# Tuning a nanobody against the phosphocarrier protein HPr

HPr is a small bacterial protein that relays phosphate during sugar uptake. The site of interest centres on the helical residues Ile49, Ile50, Ser51 and Leu53, with Arg47 and Ser48 in the preceding loop and another helical patch at Ala18, Arg19 and Ser22. Every structure and outcome here is a computed prediction, with no assay behind it.

Target sequence: MATIQTTIEIKEGDGLHARPASELAALAKTFKSDITLGFASKEANARSIISMLALGLKKGSVINLKADGEDSEEAIQEVIKFFENIH

Starting nanobody: QVQLQESGGGLVQTGGSLRLSCKASGRTSGTFDMAWSRQAPGKQREFVASIDLGSGNTYYSGSVKGRFTVSRDNAKETVYLQMNDLKPEDSAVYYCAAVQYVDLPSPPVPTIYWGRGTQVTVSS

Modelled complex:
């Protein structure tokens, strides 16, 4: 299937620290698509907790989400929901 | 707690290869990810590569993809970084990291442990 990209703003919480990063990694592992987070000229694979922590995401960060694979539409929507429910 | 010891760094010419090792000792149970990061003078530490110890899946930064390979030795709890086609931009201190669940608090929160690093210098 195709590559889908969108941008989101992190509106709530203290950003993507260790606990939410591990939860996002677990979610990302349920999809066949590769999910990439982009911020400040850096990228992270959502299955890698350490790569996501290296992005330094905070409340107010605007990130690029990319999903590439056959379930990319569902993957993007579930990741958007994850960030909407972060605290 | 887990202790991480990097080795294998050194001086190498552009285009050369090095293989880094990271040996985990102490409390190694509960480790589920291991990774390499690097820090050059005056720059922020950046992600290089990681491996999911359960599945064996590997992940790379764009700057090293195709040149570096992360792997593991499950019998010895050692992770390796094979670095090929090295460039001066790859010069840095390379740090090993491990992610573990510790039993406190409940539910467990993942904790990240860092090694002390090994220097890689790539000359022109």

Numbering runs sequentially along each chain, without an antibody scheme. Initially, the nanobody's Phe32 rests on HPr's Ile49, its Ala35, Phe47 and Val99 gather around Ile50, and its Ser50 hydrogen-bonds to Ser48. Mutations are always in the nanobody, and each variant is built from the running best and compared with it.

1. What does P110H do in CDR3, where proline sits against HPr's Ala18, Arg19 and Ser22? The variant scores far below the starting design. No reliable binding arrangement emerges, possibly because histidine is too bulky for this spot and leaves the loop less rigid.

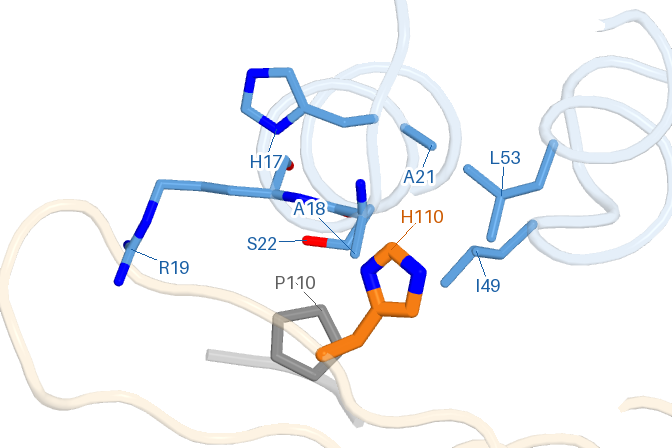
P110H overlaid on the earlier pose near HPr's Ala18, Arg19 and Ser22, with the old side chain gray, the new one orange and target residues blue. The close-ups each come from a single predicted structure, whose polar contacts are dashed; the discussion ignores those that don't recur across predictions.

2. How does D52N fare, given that this CDR2 aspartate forms a salt bridge with HPr's Lys29? The modelled interface deteriorates sharply, and the complex becomes uncertain. Asparagine keeps the shape but drops the charge, which suggests that the charge matters here.

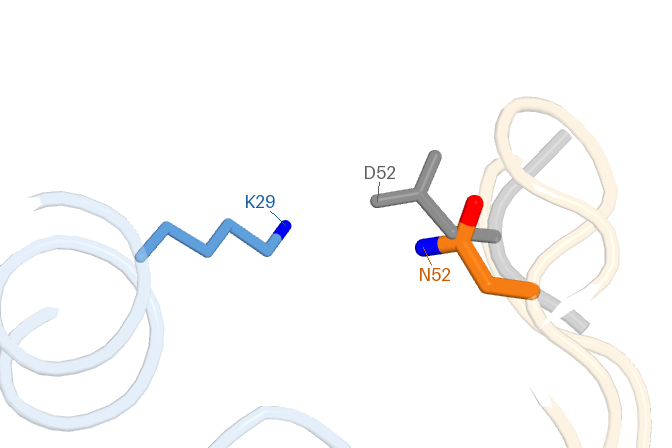
D52N beside HPr's Lys29.

3. What about P110Q, which puts glutamine in proline's place against Ala18, Arg19 and Ser22? It is predicted to be very harmful, with no dependable placement on HPr. A flexible, polar chain probably cannot reproduce the compact ring's fit.

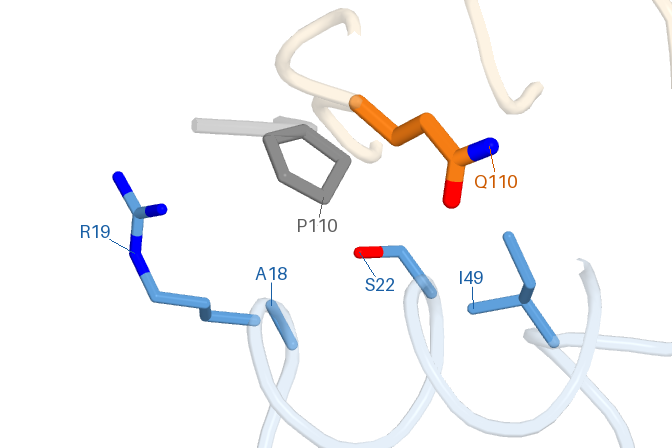
P110Q with HPr's Ala18, Arg19, Ser22 and Ile49.

4. CDR3's Ile112 leans on HPr's Leu53, so what follows from I112F? This variant scores far below the running best and has no convincing pose. Both side chains are hydrophobic, so the ring's size or shape is the likelier problem.

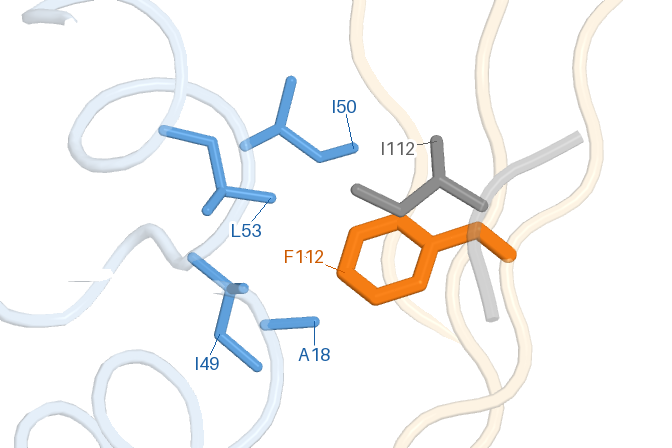
I112F among HPr's Ala18, Ile49, Ile50 and Leu53.

5. How does Y59D/V99I/P110R turn out? CDR2's Tyr59 lies across HPr's Asn45, Arg47 and Ser48, Val99 meets Ile50, and Pro110 covers the Arg19 patch. The modelled interface deteriorates badly, leaving the contacts unresolved. Losing proline could suffice, although the three effects cannot be separated.

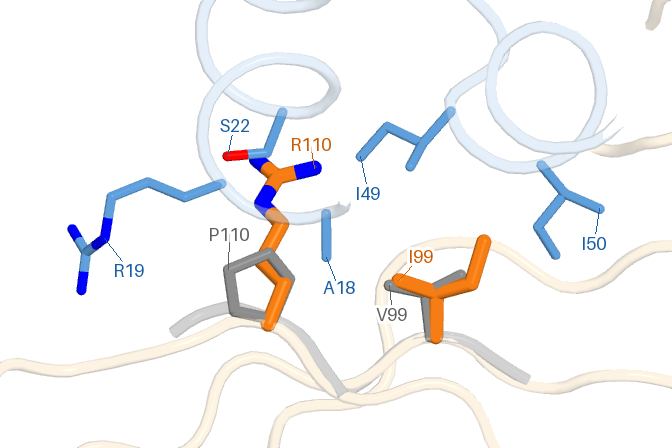
P110R and V99I overlaid on the earlier pose near HPr's Arg19, Ser22 and Ile50.

6. What happens with P107Q, at a CDR3 proline whose backbone hydrogen-bonds to HPr's Arg19? The mutation is predicted to be harmless, though it brings no gain. Gln107 only grazes Arg19, so that bond appears dispensable.

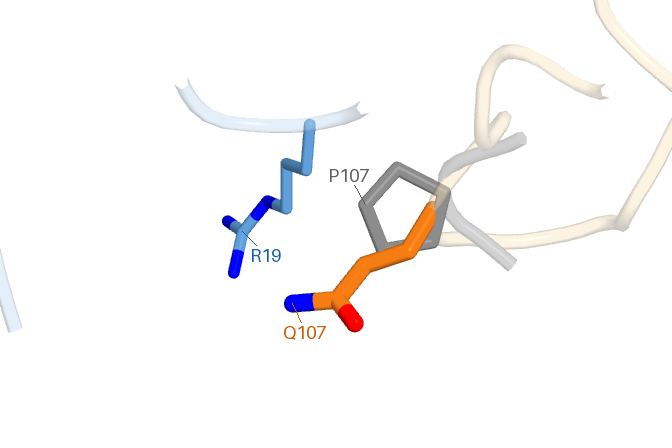
P107Q next to HPr's Arg19.

7. CDR3's Val109 also rests on Arg19, so what does V109W bring? It scores above the starting design and becomes the running best. Tryptophan keeps the same partner, and its broad aromatic face plausibly suits arginine's long chain and flat, charged tip.

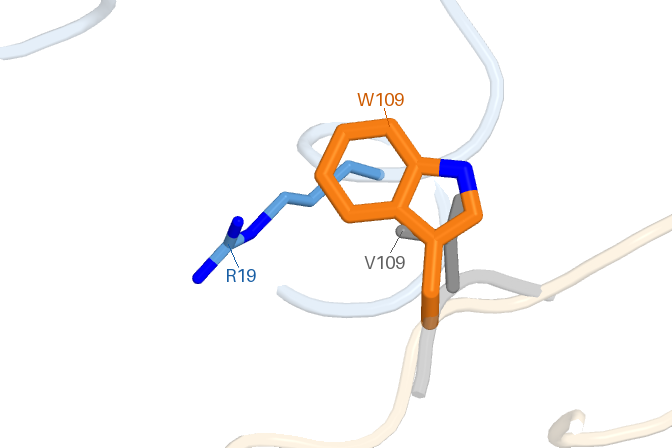
V109W with HPr's Arg19.

8. Next door, how does P110F handle proline's contacts with Ala18, Arg19 and Ser22? The prediction is that it is very harmful, and no trustworthy complex results. Polar and nonpolar replacements both fare poorly, pointing to proline's compactness or backbone constraint.

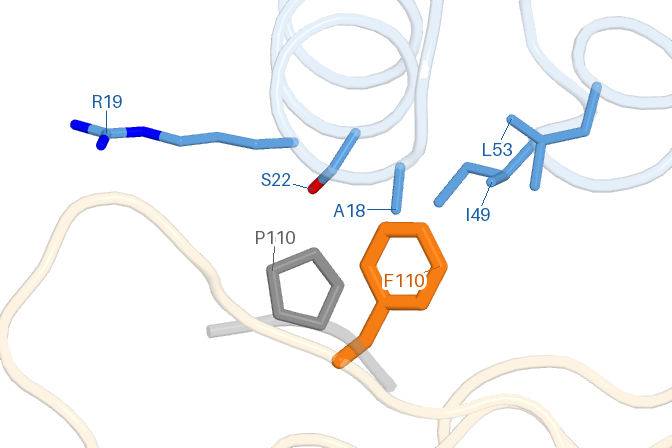
P110F near HPr's Ala18, Arg19 and Ser22.

9. What comes of Y101F, which removes the hydroxyl from a CDR3 tyrosine that just brushes HPr's Ser22? The variant scores below the running best. Phe101 makes no lasting contact with HPr. The hydroxyl may contribute, but so faint a contact explains little.

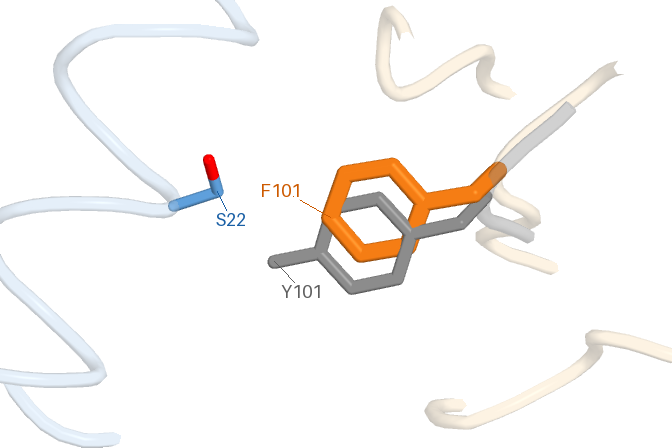
Y101F near HPr's Ser22.

10. Where does A35K/P107D/I112Y land? CDR1's Ala35 sits against HPr's Ile50, Pro107 now only skims Arg19, and Ile112 meets Leu53. The modelled interface deteriorates severely, with no settled pose. A charged lysine beside Ile50 and another ring at 112 are both plausible causes.

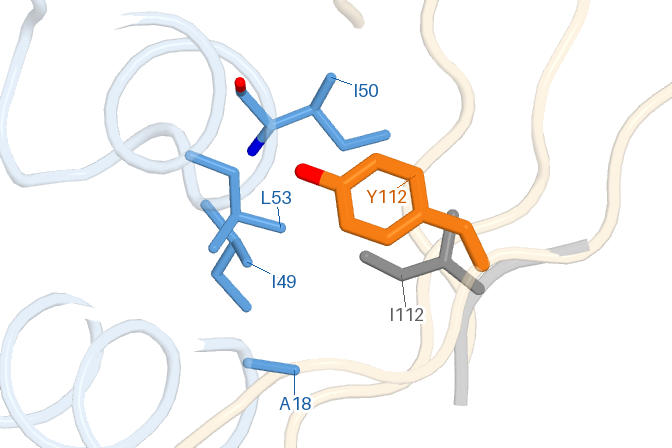
I112Y overlaid on the earlier pose near HPr's Ile49, Ile50 and Leu53.

11. What does D33E change in CDR1, where aspartate has only glancing contact with HPr's Arg47 and Ile49? The modelled interface improves, and this becomes the running best. Glu33 nestles against Ser48, Ile49 and Ile50, hydrogen-bonding to the serine and to both isoleucines' backbones. The extra methylene probably lets the carboxylate reach the start of this helix, where exposed backbone NH groups typically welcome a negative charge.

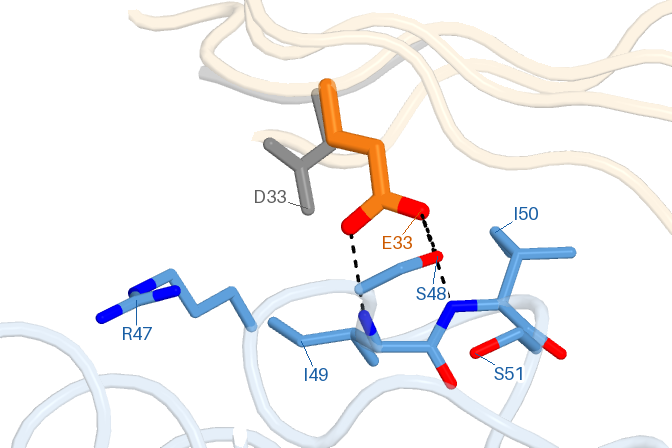
D33E beside HPr's Ser48, Ile49 and Ile50.

12. How about E33L/Y101A/P107E? Glu33 holds those hydrogen bonds, Tyr101 brushes HPr's Ser22, and Pro107 has no consistent partner by now. The combination scores far below the running best and cannot be placed with confidence. Leucine's side chain cannot accept hydrogen bonds, though losing Tyr101 may also contribute.

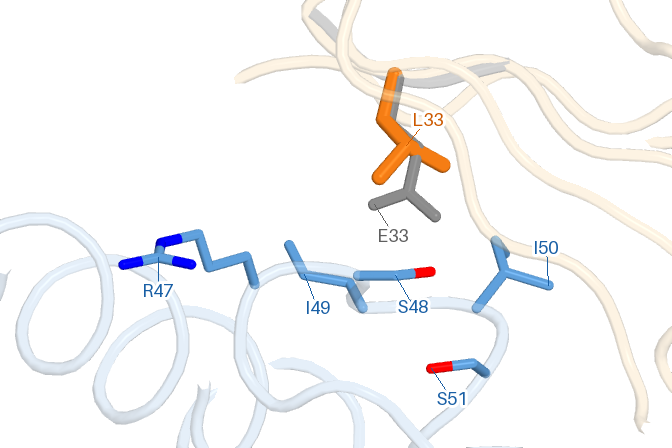
E33L overlaid on the earlier pose near HPr's Ser48, Ile49 and Ile50.

13. What is the effect of G54Y/W109V/I112V? CDR2's Gly54 has no regular contact, Trp109 lies on HPr's Arg19, and Ile112 now touches both Ile50 and Leu53. Together they are predicted to be harmless, and the running best stays. Tyr54 finds no partner, Val109 hardly reaches Arg19, and Val112 keeps only Ile50. The contacts do not explain why this thinner packing costs so little.

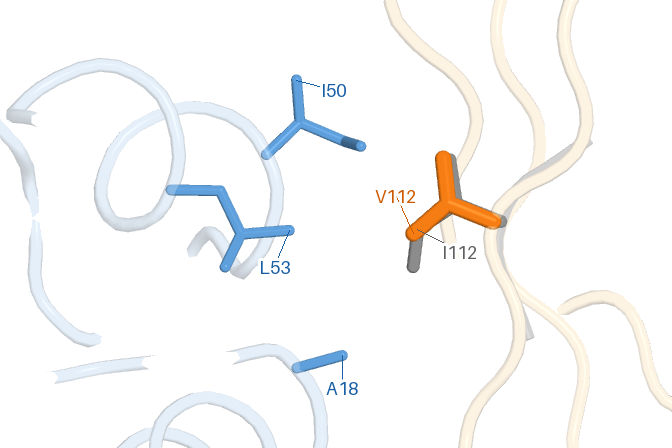
I112V with HPr's Ala18, Ile50 and Leu53.

14. What does E33D/Y59R/Y101K do to Glu33's hydrogen bonds, Tyr59's packing across HPr's Asn45, Arg47 and Ser48, and Tyr101's light touch on Ser22? The modelled interface deteriorates greatly, and the pose is unclear. Earlier designs tolerate Asp33, so suspicion falls on replacing the tyrosines with positive residues near an already basic surface.

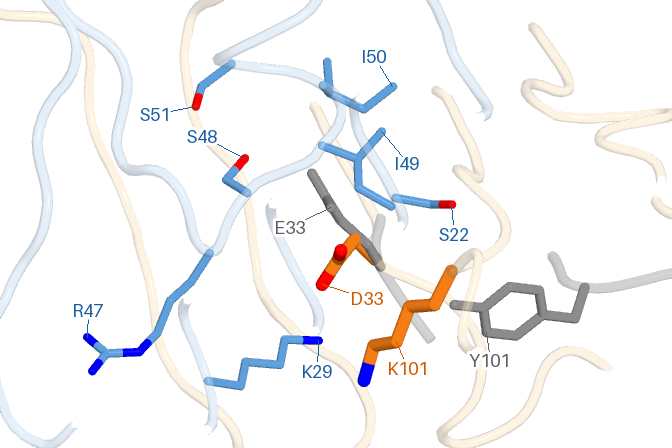
E33D and Y101K overlaid on the earlier pose near HPr's Ser22, Lys29 and Ser48.

15. What about D103L, at a CDR3 aspartate with no steady partner on HPr? It scores level with the running best, which is retained. Leucine makes no steady contact either, which probably explains the indifference.

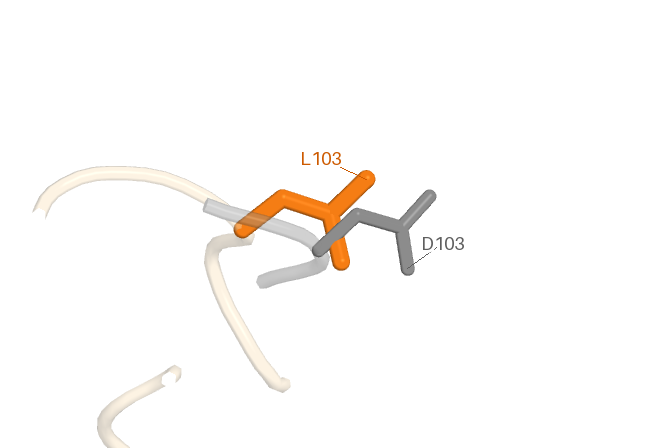
D103L, with no target residue close enough to draw.

16. How does E33L/Y101S/P107R fare, replacing the glutamate bonded to HPr's residues 48 to 50, the tyrosine near Ser22 and an unengaged proline? It is predicted to be very harmful, yielding no credible arrangement. As in variant 12, Glu33's hydrogen bonds and Tyr101's ring go together, so neither can be singled out.

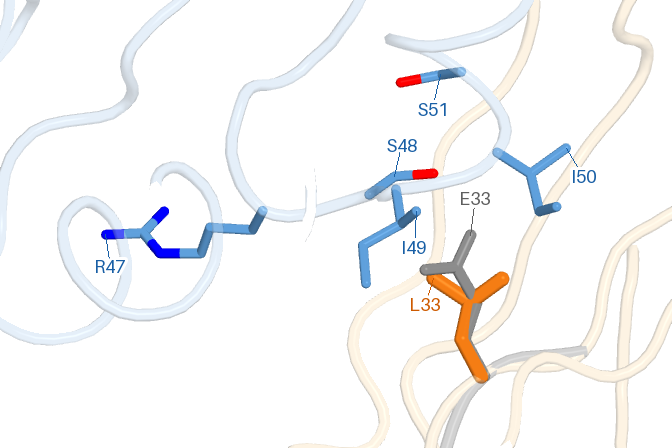
E33L overlaid on the earlier pose beside HPr's residues Arg47 to Ser51.

17. And E33D/N57D/W109V? Glu33 bonds to HPr's residues 48 to 50, CDR2's Asn57 has no stable contact, and Trp109 covers Arg19. This variant scores below the running best. Asp33 merely grazes Ile49, Asp57 finds no partner, and Val109 still rests on Arg19. Undoing two earlier gains, particularly the hydrogen bonds, is the likely reason.

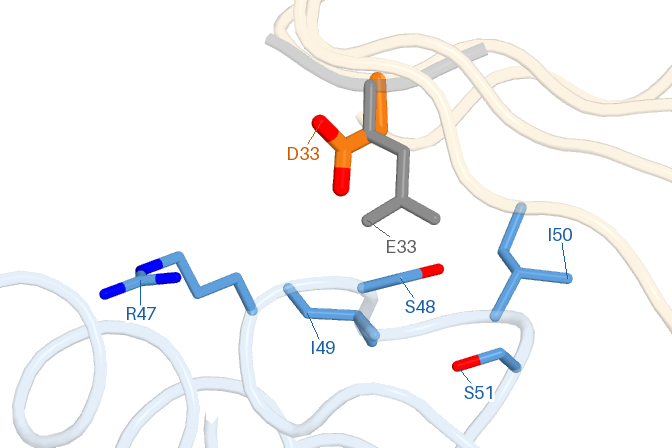
E33D near HPr's Ser48, Ile49 and Ile50.

18. What happens with G54I/N57R/L104R, at two CDR2 positions and one in CDR3, none in steady contact with HPr? The set is predicted to be helpful and becomes the running best. Arg57 forms a salt bridge with HPr's Asp34 and packs against Arg47, despite their like charges. Ile54 and Arg104 remain unengaged, while Pro110 loses its contact with Arg19. The salt bridge is a plausible source of the gain, but no variant tests N57R alone.

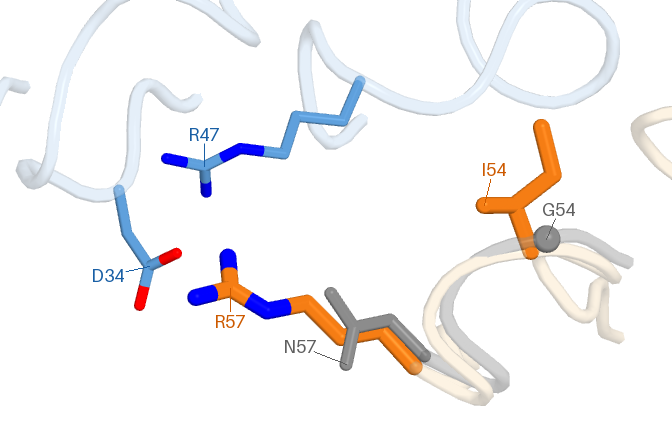
N57R and G54I with HPr's Asp34 and Arg47.

That variant is the best overall, carrying D33E/G54I/N57R/L104R/V109W. It scores far above the starting design, with a confidently modelled interface.

Final nanobody: QVQLQESGGGLVQTGGSLRLSCKASGRTSGTFEMAWSRQAPGKQREFVASIDLISGRTYYSGSVKGRFTVSRDNAKETVYLQMNDLKPEDSAVYYCAAVQYVDRPSPPWPTIYWGRGTQVTVSS

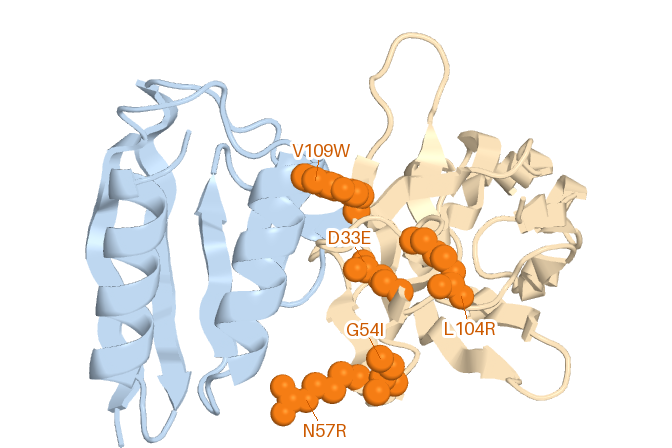
The final complex, with HPr pale blue, the nanobody pale orange and side chains that differ from the start as orange spheres.

So what does HPr want from a binder? The predictions favor a hydrophobic cradle for its Ile49, Ile50 and Leu53, supplied by the nanobody's Phe32, Ala35, Phe47, Val99 and a branched aliphatic residue at 112. They favor glutamate at 33, long enough to hydrogen-bond with HPr's Ser48 and the adjoining backbone, alongside the nanobody's Ser50 and Tyr59. On the other helix, they favor proline at 110 against Ser22 and tryptophan at 109 against Arg19, although valine there is tolerated in one combination. Arginine at 57, facing Asp34, is promising but untested alone.

The predictions argue against replacing Pro110, putting an aromatic ring at 112 or removing Tyr101's hydroxyl. They also argue against neutralizing Asp52, even though its salt bridge to HPr's Lys29 is not among the final modelled contacts. Positions 103 and 107 appear more forgiving, judging by one isolated mutation at each.